The starting design was a helical minibinder of 75 residues, set against a largely nonpolar helical face of an RNA-binding protein from Arcobacteraceae.

Target sequence: MIKNFIESYVKLIASNPDSIPVSEKQIDDTFIEVTISADTHDVGKLIGKNGNMINALKTMANGCKAKDGVSYKIQVVAN

Starting binder: MPTKGEQAVLDEFDSIGKKFGKKAKKDAIAFFEVVAKLPEKKFKKVKELLSELTGIDFKGVTKKELKKAIKIAKQ

Folding the sequences together gives this model.
Amino acid sequence: MIKNFIESYVKLIASNPDSIPVSEKQIDDTFIEVTISADTHDVGKLIGKNGNMINALKTMANGCKAKDGVSYKIQVVAN
Amino acid sequence: MPTKGEQAVLDEFDSIGKKFGKKAKKDAIAFFEVVAKLPEKKFKKVKELLSELTGIDFKGVTKKELKKAIKIAKQ
Repeated sequence: MIKNFIESYVKLIASNPDSIPVSEKQIDDTFIEVTISADTHDVGKLIGKNGNMINALKTMANGCKAKDGVSYKIQVVAN
Repeated sequence: MPTKGEQAVLDEFDSIGKKFGKKAKKDAIAFFEVVAKLPEKKFKKVKELLSELTGIDFKGVTKKELKKAIKIAKQ
């Protein structure tokens, strides 16, 4: 499950793992949006320089869609 | 000649580049650079998560092998 991977990963790398709620919303049968809410310090870690960290997560999630048939959008918001 | 662990990582980088383009491969390399710097306990956990996510067996890959694969991929 992509949400479980994302949640476990962000809590491993975060400075404040108790303040990183991760939610998902089913947009339609083949499209899920995952939202990561993190404080400003952890947002930078999650996005990375030029978005390289968040883009890598998106790439790996979308690589799994051939198995699940589900596309993922991943966004990070400051809380 | 790369070890089994090094080759598994190199193959994943090549697969990402082939499937999603060179930008995606470069981002994946940067992601694994961060993973290679994690304390051993966290490194083991991320390997488990990635193996489950991708279906590729990363559990036997050492930090040394990962760092060498990254170095090769950046050449």

Every structure and every effect on binding described here came from computation rather than experiment.

The binder's first helix rested Phe20 on target Thr59 and Gly63. From the second helix, Phe31 lay among target Tyr9, Met53, Ala56, Leu57 and Met60, while Asp27, Ala30 and Val34 covered the region of target Asn52, Met53 and Asn55. The third helix brought Lys42 and Lys45 to target Leu12 and gathered Leu49, Leu50 and Leu53 around target Phe5. Each step edited the incumbent, the best binder up to that point.

Bearing Val35Thr, the binder was predicted to bind with about unchanged strength. Valine, in the second helix, had no steady target contact, whereas threonine formed a hydrogen bond to target Tyr9. The bond brought no clear benefit here, and the starting design remained the incumbent.

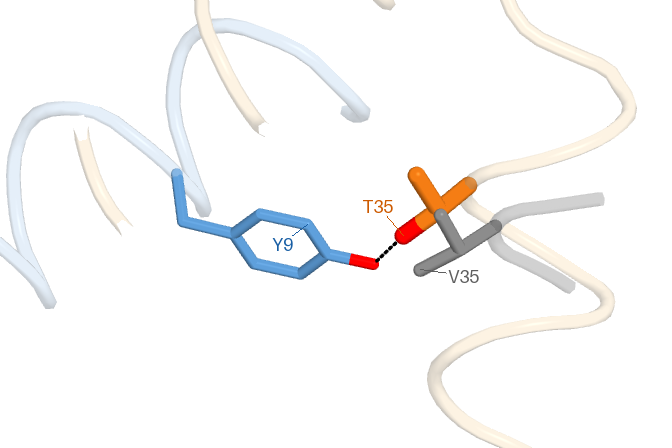
Val35Thr is shown with the old side chain in gray, the new one in orange and target Tyr9 in blue. The close-ups each come from a single predicted structure, whose polar contacts are dashed; some don't hold up in repeat predictions, and the text doesn't count them.

The Val46Ala variant was expected to bind less avidly than the incumbent. Valine, in the third helix, had only grazed target Tyr9 and Leu12, yet with alanine the binder could not be placed reliably, leaving the cause uncertain. The edit was set aside.

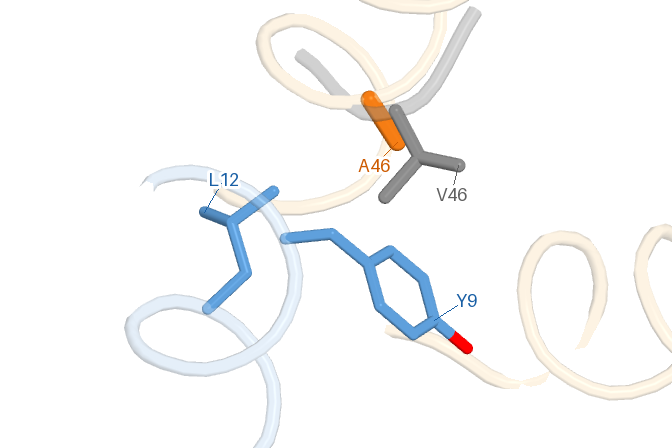
Val46Ala is shown beside target Tyr9 and Leu12.

Once Pro39Ser was introduced, the modelled binder became neither appreciably tighter nor weaker. Neither residue at this loop position held a contact with the target, and proline's rigidity apparently mattered little. The incumbent stood.

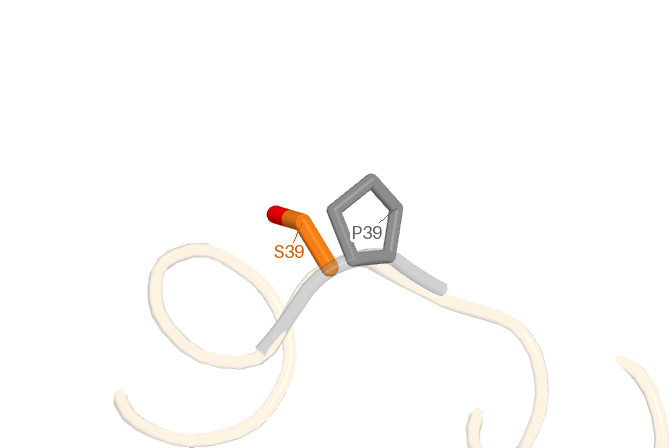
Pro39Ser is shown with no target residue close enough to draw.

With Leu49Val, the predicted interaction weakened greatly. Leucine had reached from the third helix to target Phe5 and Ser8; the variant gave no dependable model of the complex. The shorter, beta-branched valine probably could not fill the same space, and leucine was retained.

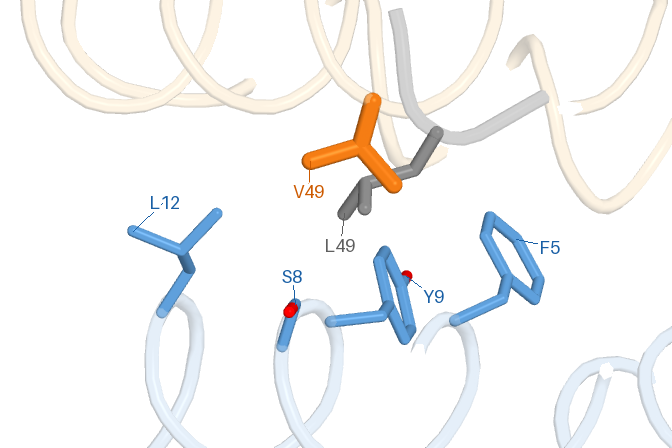
Leu49Val is shown with target Phe5, Ser8, Tyr9 and Leu12.

Bearing Thr54Phe, the binder was predicted to bind less strongly. Threonine, in the third helix, had just brushed target Cys64, while phenylalanine pressed against target Phe5, Met60, Ala61 and Cys64. The added contacts did not explain the decline, though the ring may have crowded an already occupied patch. Threonine stayed.

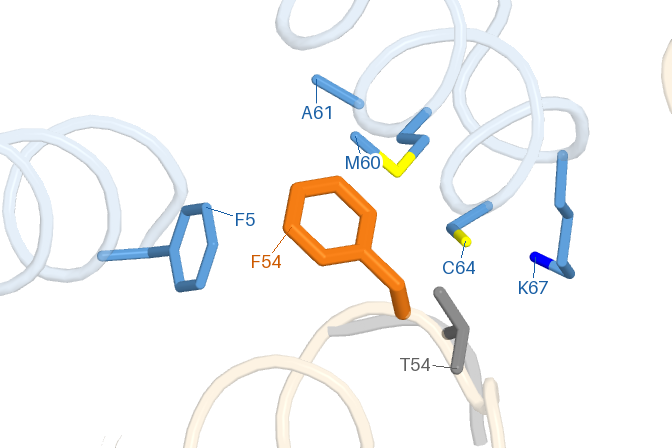
Thr54Phe is shown with target Phe5, Met60, Ala61, Cys64 and Lys67.

The variant combining Glu12Phe and Ala28Val was expected to bind more avidly, and it became the incumbent. In the first helix, a glutamate with no steady contact gave way to a ring lying on target Met60. In the second, valine extended alanine's faint touch on target Ala56 into packing against Ala56, Thr59 and Met60. Better burial of the nonpolar methionine was a plausible cause, but neither edit was tested alone.

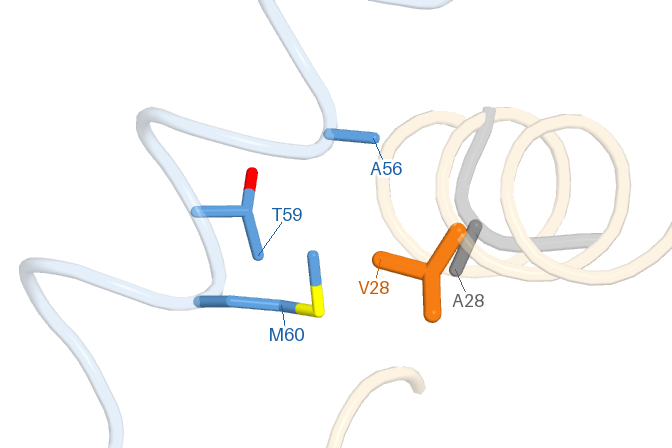
Ala28Val is shown with target Ala56, Thr59 and Met60.

Once Val46Ala was introduced into this new incumbent, the modelled binder became tighter, and the edit was kept. Alanine, like valine, only skimmed target Leu12, but binder Leu53 gained contact with target Lys65. The local contacts did not explain the reversal of the earlier result; perhaps the smaller residue let the third helix settle favorably only with the preceding edits in place.

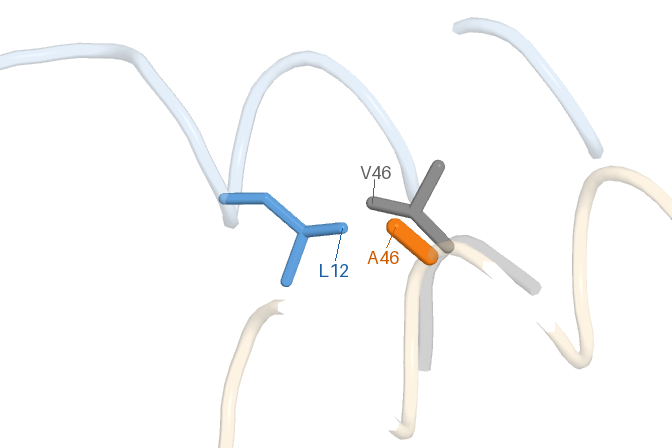
Val46Ala is shown beside target Leu12.

With Leu50Met, the computed interaction weakened sharply. Leucine, in the third helix, had packed against target Phe5 and Met60, whereas methionine scarcely reached Phe5. Binder Phe20 and Leu53 also lost contacts, although Lys19 gained a hydrogen bond to the backbone of target Gly63. The flexible, unbranched chain seemed a poor substitute for leucine's shape and was not kept.

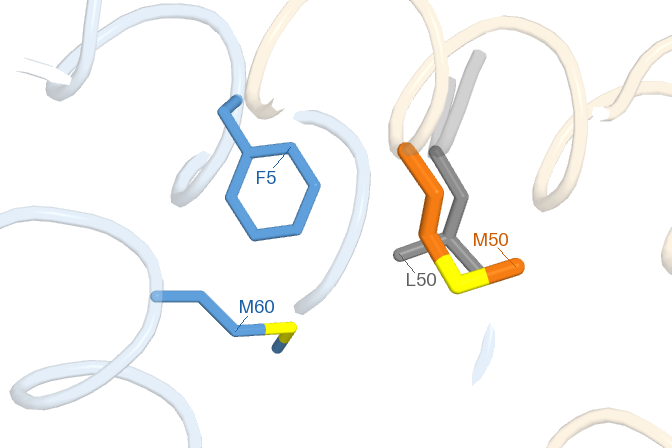
Leu50Met is shown with target Phe5 and Met60.

Bearing Lys19Arg and Phe20Ala in its first helix, the binder was predicted to bind less strongly. Position 19 stayed marginal with either basic residue. Phenylalanine had covered target Thr59, Asn62 and Gly63, while alanine hardly met Thr59. Loss of the ring was the likelier cause, since glycine leaves an open patch of helix on which a flat side chain can lie. Both edits were dropped.

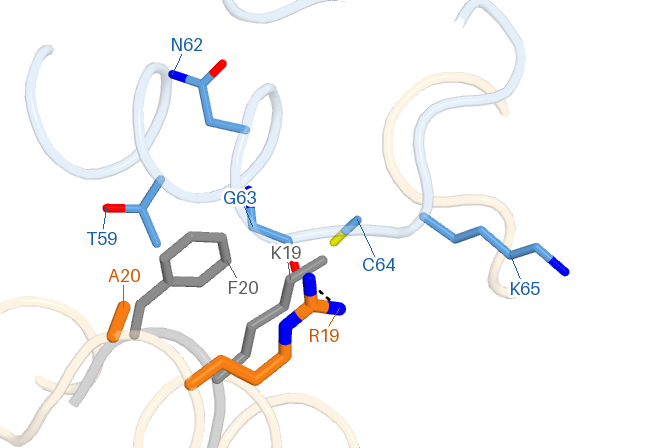
Lys19Arg and Phe20Ala are shown with target Thr59, Asn62, Gly63, Cys64 and Lys65.

The variant with Lys19Gln and Lys23Asn was expected to bind less avidly than the incumbent, which stood. Glutamine kept a faint contact with target Gly63 but not Asn62, and asparagine, in the second helix, lost lysine's slight touch on target Asn55. Binder Leu53 also left target Met60 and Lys65. The edited residues' marginal contacts explained little, though removing two positive charges may have mattered.

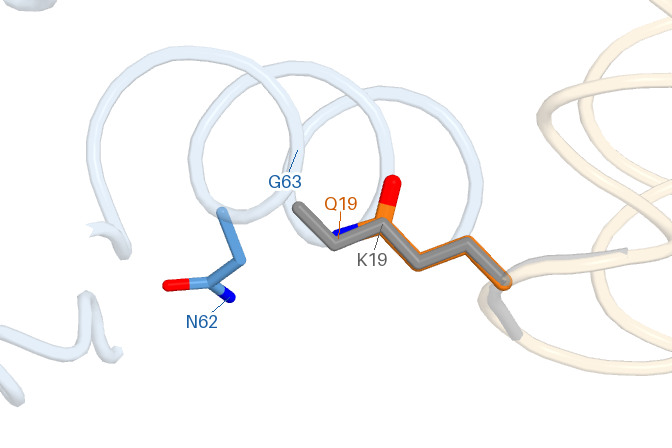
Lys19Gln is shown with target Asn62 and Gly63.

Once Val35Thr was introduced into the current incumbent, the modelled binder became tighter, and the edit was carried forward. Threonine again gave an unengaged position a hydrogen bond to target Tyr9. Binder Ala30, Phe31 and Ala46 gained packing on target Asn52, Phe5 and Tyr9 respectively, while Leu50 left target Met60. Because the same bond had brought no advantage in the starting design, its value probably depended on the surrounding fit.

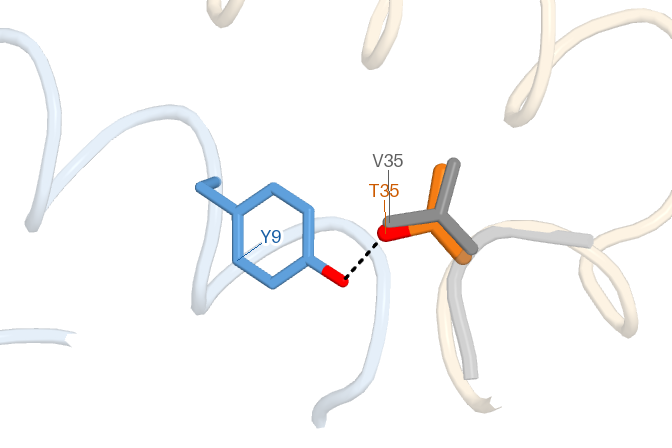
Val35Thr is shown beside target Tyr9.

With Leu38Tyr and Leu49Ile, the predicted interaction weakened. In the loop, tyrosine exchanged leucine's contact with target Leu12 for packing on Ile13 and a hydrogen bond to Tyr9. Isoleucine kept target Ser8 and Tyr9 and gained Leu12, but lost Phe5, as did binder Phe31. Uncovering that aromatic ring may have outweighed the gains, though the step did not separate the edits. Neither was kept.

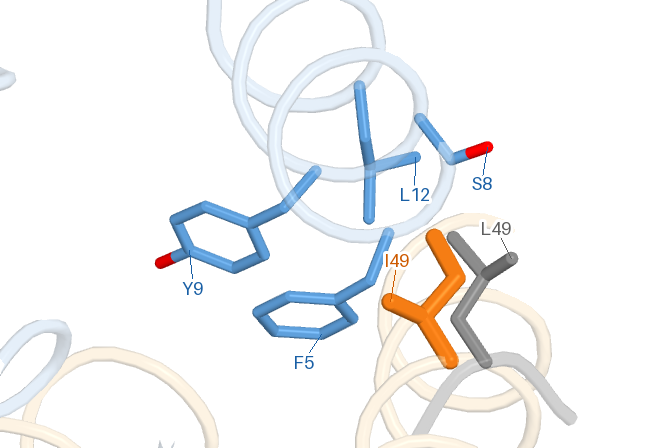
Leu49Ile is shown with target Phe5, Ser8, Tyr9 and Leu12.

Bearing Thr35Leu and Leu49Ser, the binder was predicted to bind far less strongly. Leucine at 35 had no hydroxyl to bond with target Tyr9, and the small, polar serine at 49 kept target Phe5 but lost Ser8 and Tyr9. Withdrawing both polar and nonpolar partners from the tyrosine plausibly contributed to the large decline. The incumbent was unchanged.

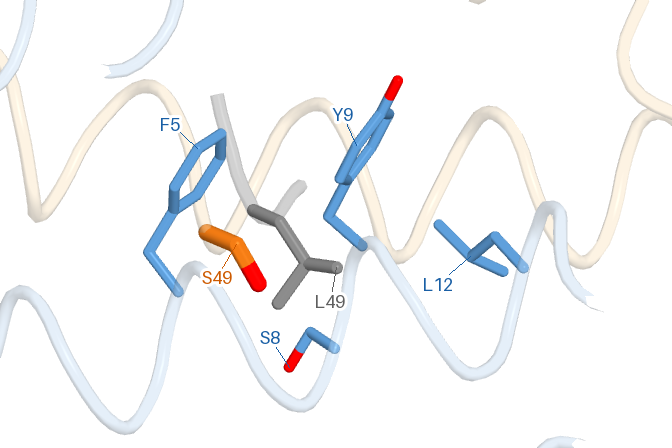
Leu49Ser is shown with target Phe5, Ser8, Tyr9 and Leu12.

The variant with Ile16Val and Phe20Ala was expected to bind less avidly and was discarded. Both first-helix positions fell from firm to glancing contact with target Thr59, and position 20 released target Asn62 and Gly63. This again suggested a need for bulk there, although Phe20Ala was never examined alone.

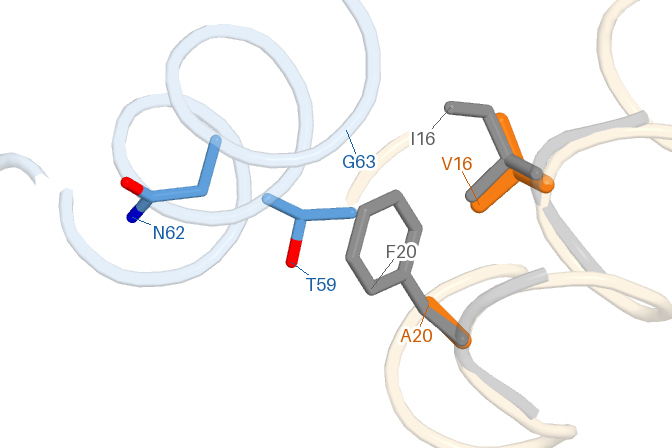
Ile16Val and Phe20Ala are shown with target Thr59, Asn62 and Gly63.

Once Val34Phe was introduced, the modelled binder became weaker. The ring preserved valine's contact from the second helix to target Met53 and added Ile13, so the contacts offered no explanation. Its bulk may have been awkward to accommodate, and valine remained.

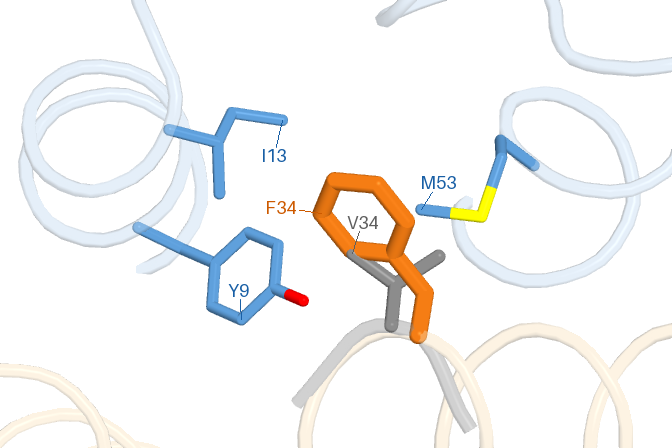
Val34Phe is shown with target Tyr9, Ile13 and Met53.

With Lys26Glu, the computed interaction persisted essentially unaltered. Neither side chain at this second-helix position engaged the target, which probably made the charge reversal tolerable. Binder Phe31 lost target Phe5 without evident cost. The edit was not adopted.

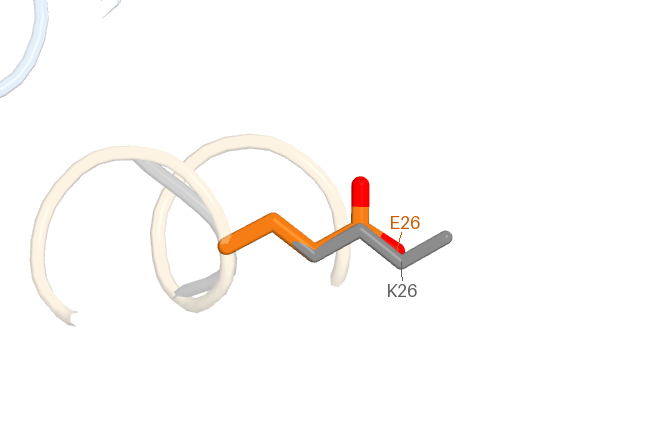
Lys26Glu is shown with no target residue close enough to draw.

Bearing Lys45Val, the binder was predicted to bind with much the same strength. Both residues leaned from the third helix onto target Leu12, suggesting that lysine contributed through its hydrocarbon stem more than its charge. The incumbent kept its lysine.

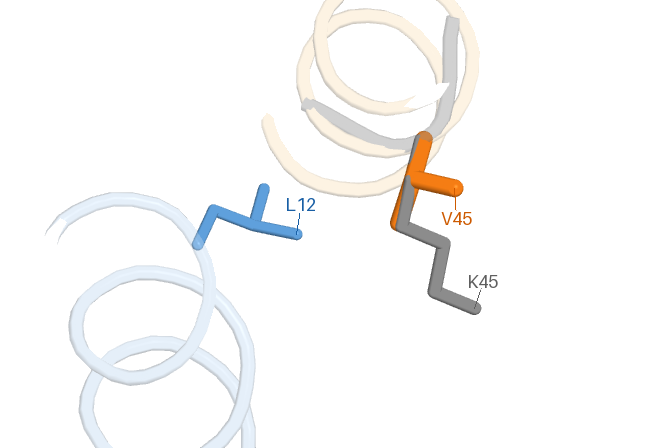
Lys45Val is shown beside target Leu12.

The variant with Phe20Leu and Val34Lys was expected to bind less avidly than the incumbent. Leucine held target Thr59 but not Asn62 or Gly63, while lysine maintained valine's contact with target Met53. Despite some new packing elsewhere, the narrower cover at 20, a charge beside the methionine, or both may have been costly. Neither edit was retained.

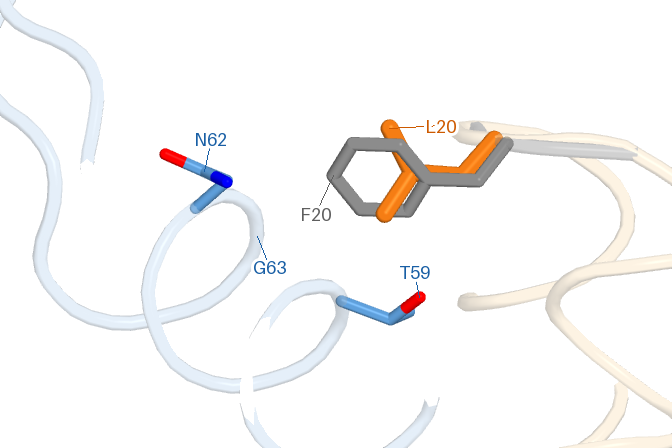
Phe20Leu is shown with target Thr59, Asn62 and Gly63.

Once Phe31Leu was introduced, the modelled binder became neither clearly tighter nor weaker. Leucine lost target Phe5 but kept Tyr9, Met53, Ala56, Leu57 and Met60, and its backbone formed a hydrogen bond to target Tyr9. Binder Phe32 and Leu50 closed onto target Met60, perhaps compensating for the smaller side chain. The incumbent stood.

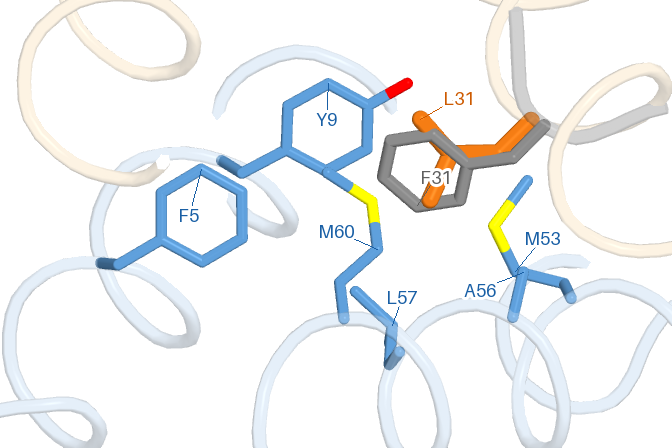
Phe31Leu is shown with target Phe5, Tyr9, Met53, Ala56, Leu57 and Met60.

The best design of the series carried Glu12Phe, Ala28Val, Val35Thr and Val46Ala. Its interface was modelled with confidence, and its predicted binding was far stronger than that of the starting design.

Final binder: MPTKGEQAVLDFFDSIGKKFGKKAKKDVIAFFEVTAKLPEKKFKKAKELLSELTGIDFKGVTKKELKKAIKIAKQ

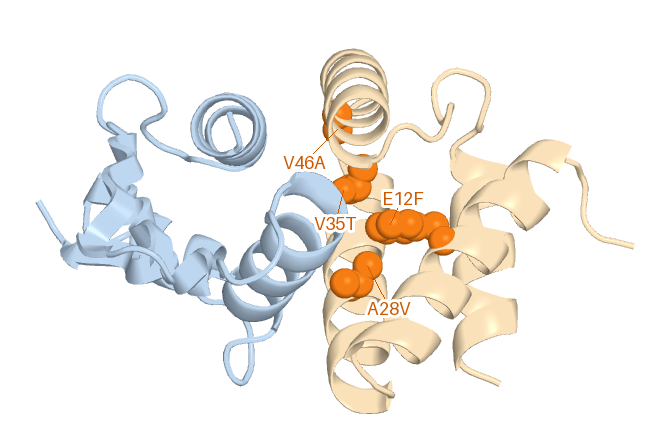
The final complex is shown with the target in pale blue, the binder in pale orange and the side chains that differ from the start as orange spheres.

The predictions favored a binder that covered this target's nonpolar face with closely fitted side chains. At the center, binder position 31 accepted either phenylalanine or leucine. Phe12 and Val28 were favored as a pair over target Met60, and every variant that removed Phe20 from target Thr59, Asn62 and Gly63 fared worse, though always with a second edit present. Around target Phe5, leucine was preferred at binder positions 49 and 50, where even valine and methionine, respectively, were very costly. Near target Tyr9, a hydroxyl at 35 and a small residue at 46 helped, but only once other edits were in place.

Binder positions 26, 39 and 45 tolerated the edits tried. The predictions argued against trimming the side chains that covered target Phe5 and Thr59, against replacing Lys19 and Lys23 together with neutral amides, and against phenylalanine at 34 or 54, where touching more of the target gave weaker computed binding.